# Mutations in a minibinder against a Tessaracoccus ESX-1 secretion-associated protein

Target, the ESX-1 secretion-associated protein: MTDFKVNYPELRAASSGFEGLERSAQAQRATLDGVALGQSDFGRIPWLQTRVFEAFTEHTTECRESLRELTEALNTAAEGLAATADSYEDFETAAAEAIDQFFEELR

Starting binder, 63 residues: QSGFSFADIKSFVNSQLLNLRISYAAKTQEIIKMVEENATDDDEEKVEKVLDLLRAIKKAFEV

Co-folded model of the target and the binder:
């Protein structure tokens, strides 16, 4: 552990950064979806439909799943950072209110 | 060396997105070569249409 410290405004900035990365991953997913090929695109030539279409489908599915998983991870990180920042802000507010209430009761 | 920062995480994620594009384009090129190596004159028109589609896909993912 070095100089890192918890700062909920920095957590919110990081959350926004992950949302930006998520948008980049979504754009890449949209590109992939726009160029996807179906079996009919390969015609009725047996070796195109078996070897080529199957190979194309396999690597396209693999890429689509990798992008989906990355997008979900980025969204989860963004949501988690935002929720963490909210919790620290709420804790800080609650602690300040409890201290104020304590001193009011001493009066 | 110090640990990871949020900036380092962003750089890593951007590298992963770039690597996915490079890998997909390379695998698509491998399929293009498979089609070219197996093509015959009997299937020329349909094979060329498939190659055109595959080349467009590869170009969409090239960096």
């Amino acid at each position: 552990m070095t100089d890192f410290k918890v700062n909920y405004p920095e957590l919110r900035a990081a959350s926004s950064g992950f949302e930006g990365l998520e948008r980049s991953a979504q754009a890449q997913r949209a590109t992939l979806d726009g160029v996807a090929l179906g079996q009919s695109d390969f015609g009725r030539i047996p070796w195109l439909q078996t070897r080529v279409f199957e190979a194309f489908t396999e690597h396209t599915t693999e890429c689509r799943e990798s992008l989906r998983e990355l997008t979900e991870a980025l969204n989860t990180a963004a949501e988690g950072l935002a929720a963490t920042a909210d919790s620290y802000e709420d804790f800080e507010t609650a602690a300040a209110e409890a201290i104020d209430q304590f001193f009011e009761e001493l009066r | 060396q110090s640990g990871f920062s949020f900036a380092d995480i962003k750089s890593f994620v951007n590298s992963q997105l770039l690597n996915l594009r490079i890998s997909y384009a390379a695998k698509t090129q491998e399929i293009i070569k498979m089609v070219e190596e197996n093509a015959t004159d009997d299937d020329e028109e349909k094979v060329e249409k498939v190659l055109d589609l595959l080349r467009a896909i590869k170009k969409a993912f090239e960096v």

The site was a largely hydrophobic surface on the target's helices, with an adjoining loop. The binder's first helix ran from target Ala14 and Phe18, past Leu70 and His59, to Trp47. Its second helix returned across target Ile45, Phe42, Leu37 and Leu32.

All structures and effects described here were computed rather than measured. Each mutant was made from, and compared with, the best design so far.

## Ile9Phe + Leu20Phe

With Ile9Phe + Leu20Phe, the binder was predicted to grip the target about the same. Binder Phe9 kept target Phe18 and added Leu21, while binder Phe20 kept target Leu67 but lost Ser66. The larger rings brought no net benefit and were not retained.

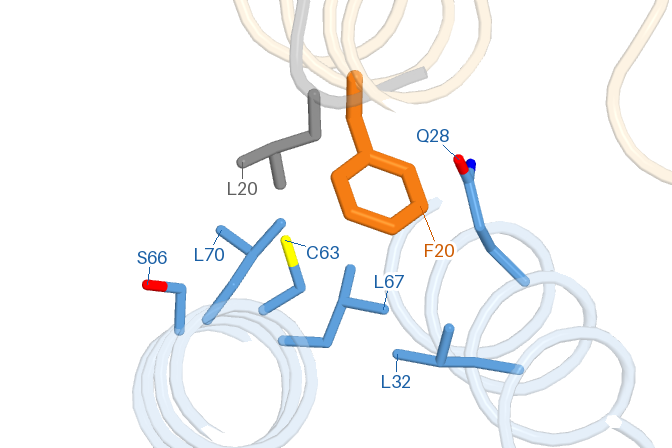
Leu20Phe near target Ser66 and Leu67, with the old side chain gray, the new one orange and target residues blue. These views use one predicted model apiece and draw its polar contacts as dashes; the discussion ignores those that don't recur across predictions.

## Met34Tyr + Lys46Glu

Given Met34Tyr + Lys46Glu, the modelled complex was more stable. Like methionine, binder Tyr34 lay against target Val52, but it also reached Trp47 and hydrogen-bonded to Arg51. In the second helix, binder Lys46 had touched only target Ile45; glutamate added Gly43, Leu48 and a hydrogen bond to the Arg44 backbone. Binder Asp43 also gained a hydrogen bond to target Trp47. Both mutations were carried forward.

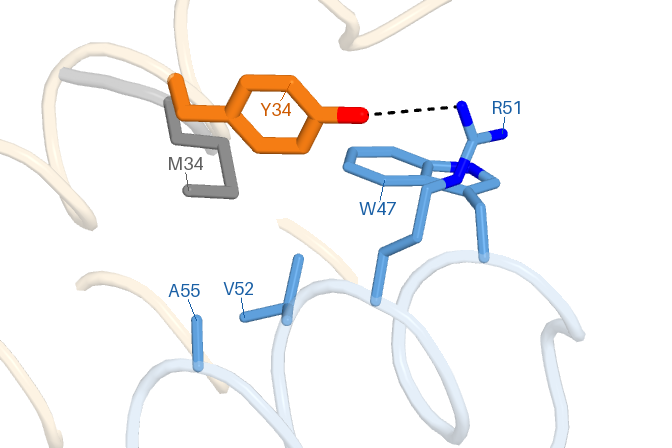
Met34Tyr with target Trp47, Arg51 and Val52.

## Val50Arg + Ile57Val

This mutant was expected to bind no differently and was not kept. Binder Arg50 stayed on target Phe42 and traded Leu48 for Asp41, hydrogen-bonding to its backbone, while binder Glu46 lost its own backbone bond. These changes may have cancelled. Binder Val57 preserved isoleucine's contacts with target Val35, Leu37 and Phe56.

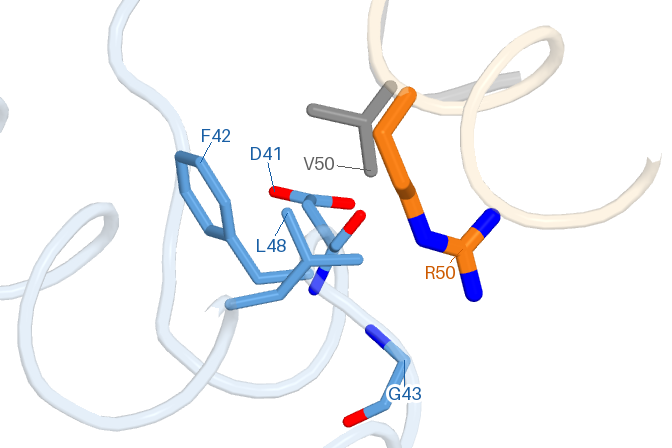
Val50Arg with target Asp41, Phe42 and Leu48.

## Arg21Ser

In the Arg21Ser variant, the binder's predicted hold was unchanged. Arginine had rested against target Gln28, which serine hardly reached, so that contact probably contributed little. The binder kept Arg21.

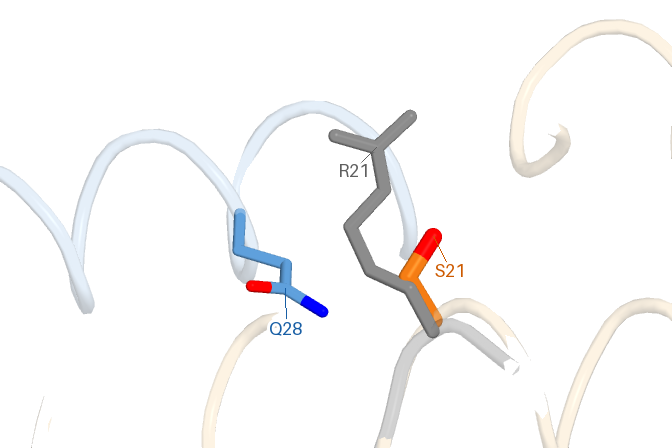
Arg21Ser beside target Gln28.

## Tyr34Ala

With Tyr34Ala, the computed grip was about the same, although alanine gave up all of tyrosine's contacts with target Trp47, Arg51 and Val52. The ring and its hydrogen bond therefore seemed dispensable, hinting that the earlier gain owed more to Lys46Glu. Tyr34 stayed in the binder.

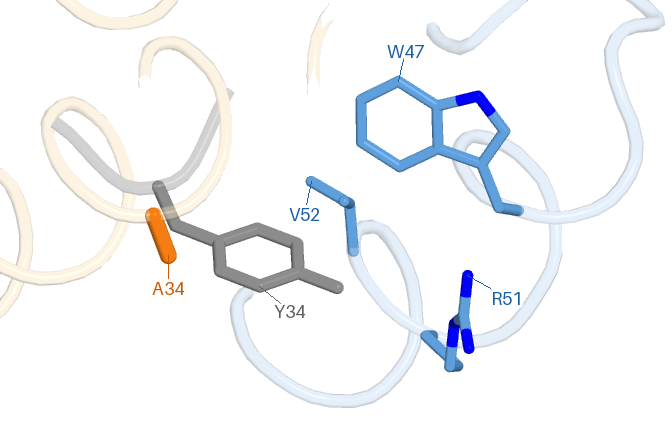
Tyr34Ala facing target Trp47, Arg51 and Val52.

## Ile57Phe

Once the binder acquired Ile57Phe, the complex was predicted to be less stable. Phenylalanine met the same target residues as isoleucine, Val35, Leu37 and Phe56, so the contacts did not explain the loss. A rigid ring may have fitted poorly among them. Binder Ile57 was retained.

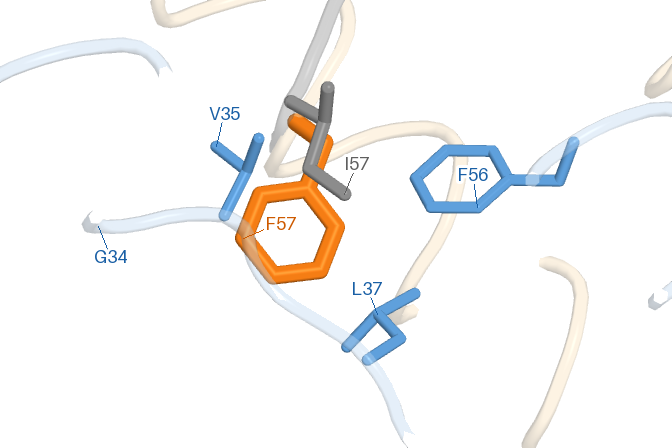
Ile57Phe among target Val35, Leu37 and Phe56.

## Lys10Ala + Glu46Asp

Given these mutations, the binder was expected to bind no differently, and neither was adopted. Binder Ala10 still touched target Leu21. The shorter binder Asp46 kept only target Ile45, losing Gly43, Leu48 and the Arg44 backbone bond. Any benefit at this position may thus have come from replacing lysine with an acid near target Arg44.

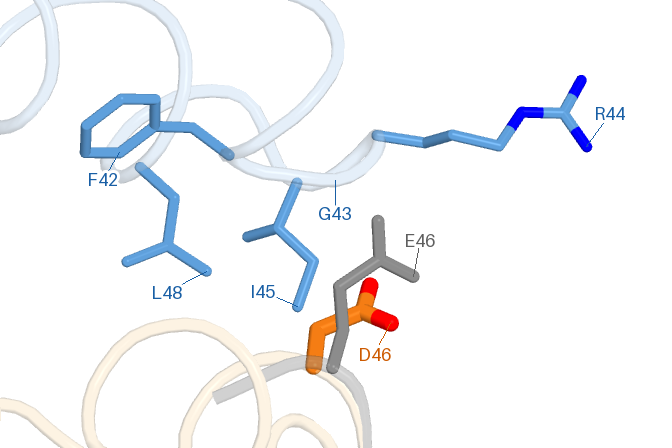
Glu46Asp beside the target loop from Phe42 to Ile45.

## Asn38Ala + Asp43Val

This mutant's predicted hold was weaker, and it was dropped. Binder Ala38 still touched target Trp47. Binder Val43 stayed on target Ile45 but could not replace aspartate's hydrogen bond to Trp47. That loss was a plausible cause, though the mutations were not tested separately.

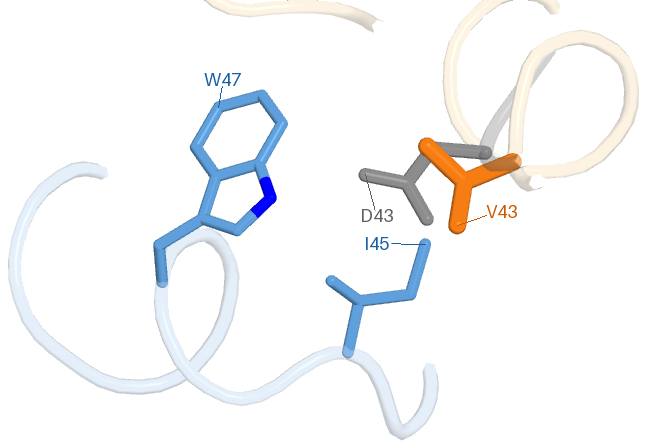
Asp43Val with target Ile45 and Trp47.

## Leu17Ser + Asn38Phe

With Leu17Ser + Asn38Phe, the binder was predicted to grip far worse, and the pair was discarded. Binder Leu17 had packed against target Ser24, Ala25 and Leu70; serine left only a hydrogen bond to Gln28. Binder Phe38 touched target Trp47, as asparagine had. Lost hydrophobic packing in the middle of the first helix was the likelier cause, although the ring could have contributed.

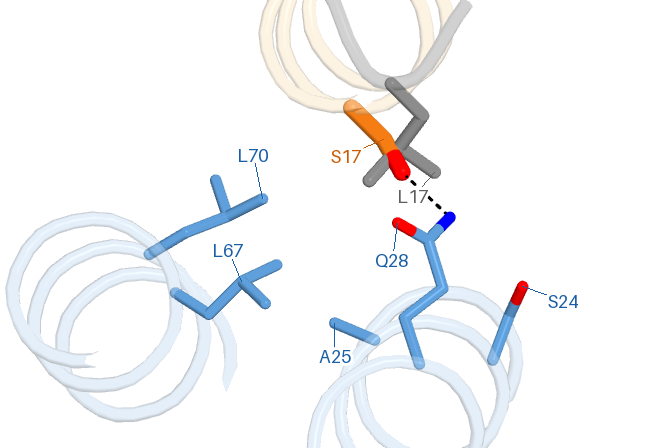
Leu17Ser among target Ser24, Ala25, Gln28 and Leu70.

## Asp43Glu

With Asp43Glu in place, the modelled complex was more stable. Glutamate kept the contact with target Ile45 and the hydrogen bond to Trp47, and now also packed against that tryptophan. Its extra methylene probably let it lie along the ring while still accepting the bond. This mutant became the best design so far.

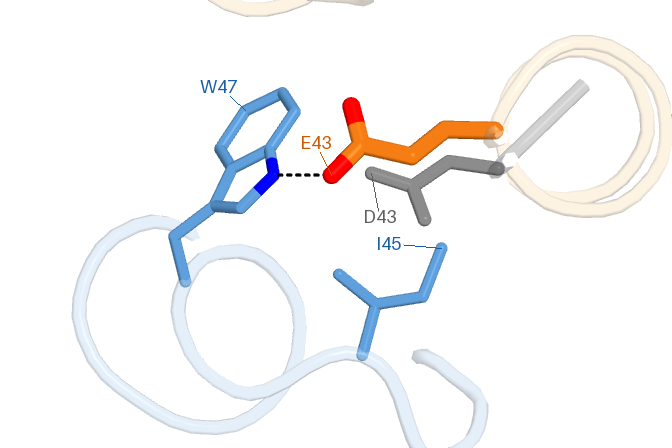
Asp43Glu against target Ile45 and Trp47.

## Leu20Tyr

Given Leu20Tyr, the binder was expected to bind worse, so leucine stayed. Both residues contacted target Ser66 and Leu67, leaving no obvious explanation. Because phenylalanine had been tolerated here in a double mutant, the hydroxyl may have mattered more than the ring.

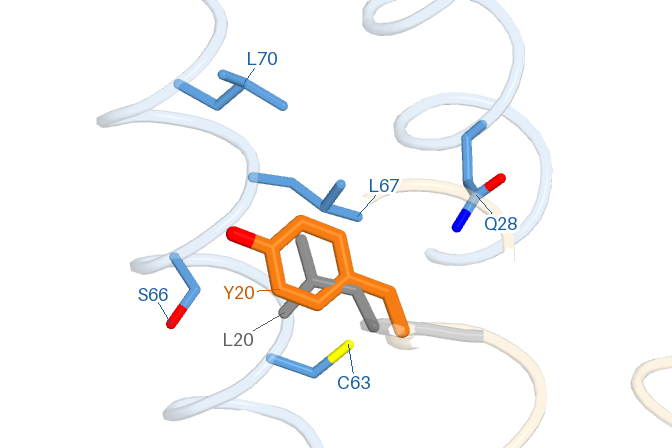
Leu20Tyr near target Ser66, Leu67 and Leu70.

## Ile57Leu + Phe61Met

In this variant, the computed hold was weaker. Binder Leu57 kept isoleucine's partners, but binder Met61 only grazed target Thr31 and Leu32 and lost Val35, all of which phenylalanine had covered. Binder Tyr24 also lost its hydrogen bond to target Thr60. The patch may need a broad ring, though either mutation could have been responsible. Neither was kept.

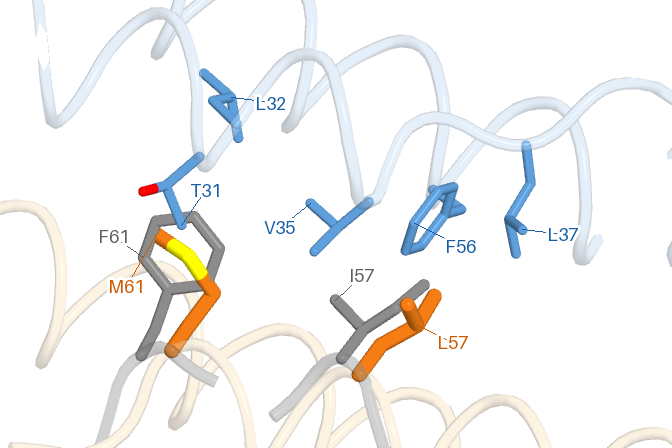
Ile57Leu + Phe61Met with target Thr31, Leu32, Val35, Leu37 and Phe56.

## Tyr24Ser

With Tyr24Ser, the predicted grip was worse. Binder Tyr24 had packed among target Leu32, His59, Thr60 and Cys63 and hydrogen-bonded to Thr60. Serine offered only a hydrogen bond to His59, apparently too little to compensate for the vacated space. Tyrosine was retained.

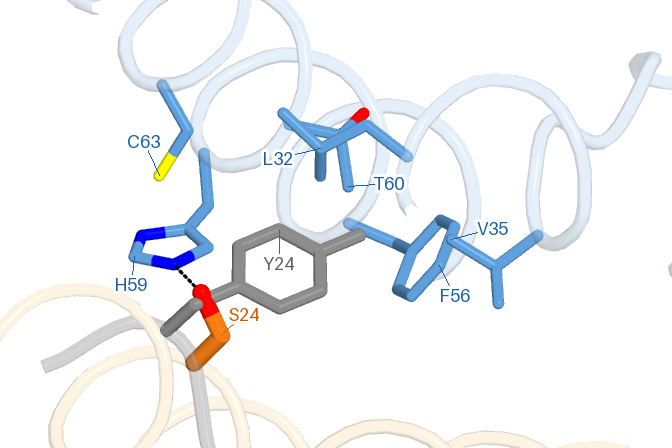
Tyr24Ser among target Leu32, His59, Thr60 and Cys63.

## Asn38Leu + Glu43Ser

When the binder acquired this pair, the modelled complex was less stable, and both were set aside. Binder Leu38 remained on target Trp47, but binder Ser43 scarcely reached Ile45 or Trp47 and lost the hydrogen bond. This fitted a need for a long acceptor at position 43, without excluding a cost from replacing Asn38.

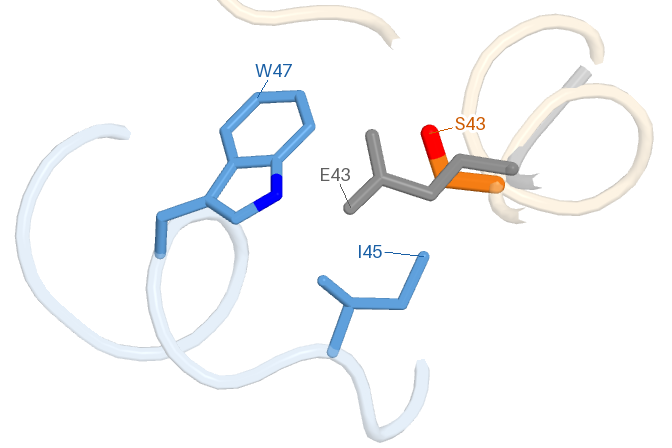
Glu43Ser beside target Ile45 and Trp47.

## Leu20Gln + Tyr24Trp

Given Leu20Gln + Tyr24Trp, the binder was expected to bind worse, and the pair was not adopted. Binder Gln20 hydrogen-bonded to target Ser66 but put a polar amide against Leu67. Binder Trp24 kept tyrosine's packing partners and added target Phe56, yet lost the bond to Thr60. Either change could have outweighed the new contacts.

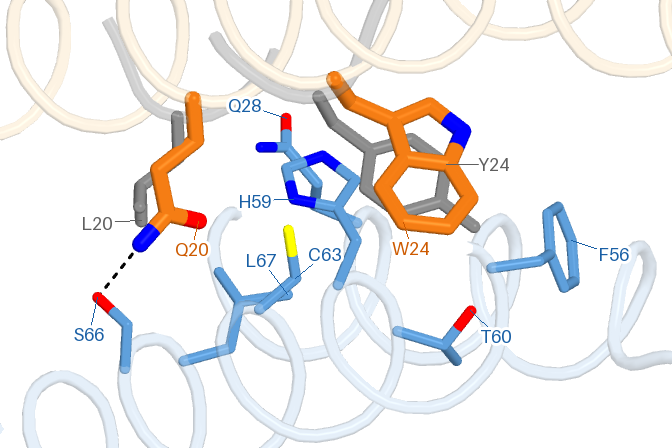
Leu20Gln + Tyr24Trp with target Phe56, Thr60, Ser66 and Leu67.

## Val13Trp + Leu20Ile

In this variant, the binder's predicted hold was stronger. Binder Val13 had touched target Leu21, Leu70 and Leu74. Tryptophan gave up Leu21 but spread across Phe18, Leu70, Ala73, Leu74 and Ala77, where the small alanines probably left room for its ring. Binder Ile20 matched leucine's contacts with target Ser66 and Leu67, making Trp13 the likelier, though unproven, source of the gain. Both were carried forward.

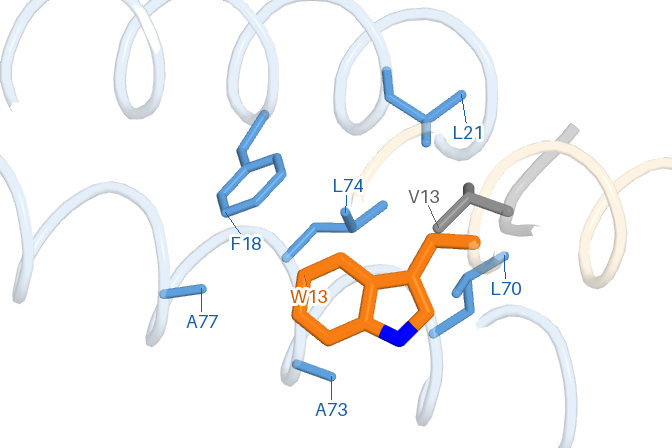
Val13Trp among target Phe18, Leu70, Ala73, Leu74 and Ala77.

## Lys10Pro

With Lys10Pro, the computed grip was worse. Binder Lys10 had by now settled against target Gly17 and Phe18, and proline kept only Gly17. Since alanine had been tolerated earlier, proline's disruption of the first helix was a likelier cause than the missing lysine. The mutation was dropped.

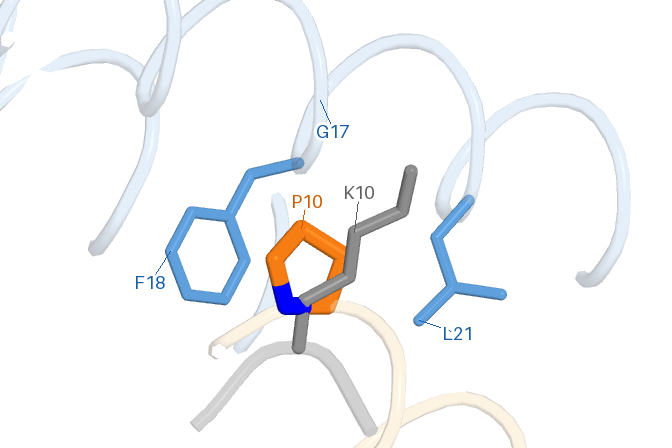
Lys10Pro next to target Gly17 and Phe18.

## Gln16Arg + Val50Ile

After these mutations, the complex was predicted to be as stable as before. Binder Arg16 reached target Leu70, whereas glutamine had made no consistent contact. Binder Ile50 kept target Phe42 but lost Leu48. Neither was retained.

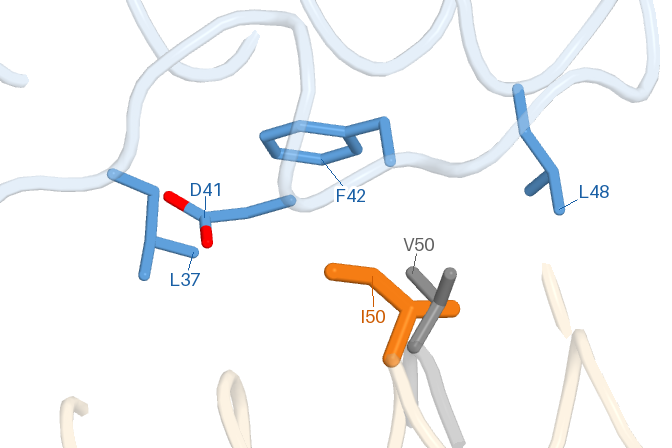
Val50Ile near target Phe42 and Leu48.

## The best design

The best design combined Val13Trp + Leu20Ile + Met34Tyr + Asp43Glu + Lys46Glu. It was predicted to bind far better than the starting binder, with a confidently modelled interface.

Final sequence: QSGFSFADIKSFWNSQLLNIRISYAAKTQEIIKYVEENATDDEEEEVEKVLDLLRAIKKAFEV

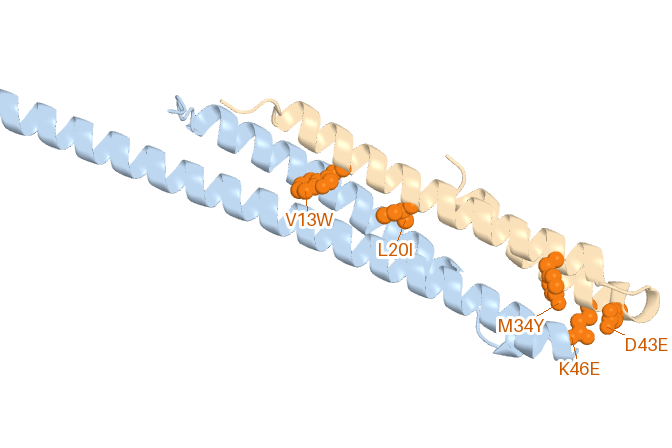
The final complex, with the target pale blue, the binder pale orange and side chains that differ from the start as orange spheres.

## What the target wants from a binder

The predictions favored a largely hydrophobic first helix, with binder Trp13 between target Phe18 and Ala77, Leu17 against target Ala25 and Leu70, and an aliphatic residue at position 20 beside target Leu67. Binder Tyr24 supplied both a ring and a hydrogen bond to target Thr60. On the second helix, they favored a compact, β-branched residue at position 57 and phenylalanine at 61, together covering target Leu32, Val35 and Leu37.

Near the target loop, the models favored acidic side chains: glutamate at binder position 43 to pack against and hydrogen-bond to target Trp47, and either acid at 46. Binder positions 9, 16, 21, 34 and 50 appeared more permissive.

The substitutions to avoid were proline at binder position 10, tyrosine at 20, serine at 24 and phenylalanine at 57. Evidence from double mutants also argued against serine at 17, valine or serine at 43, and methionine at 61.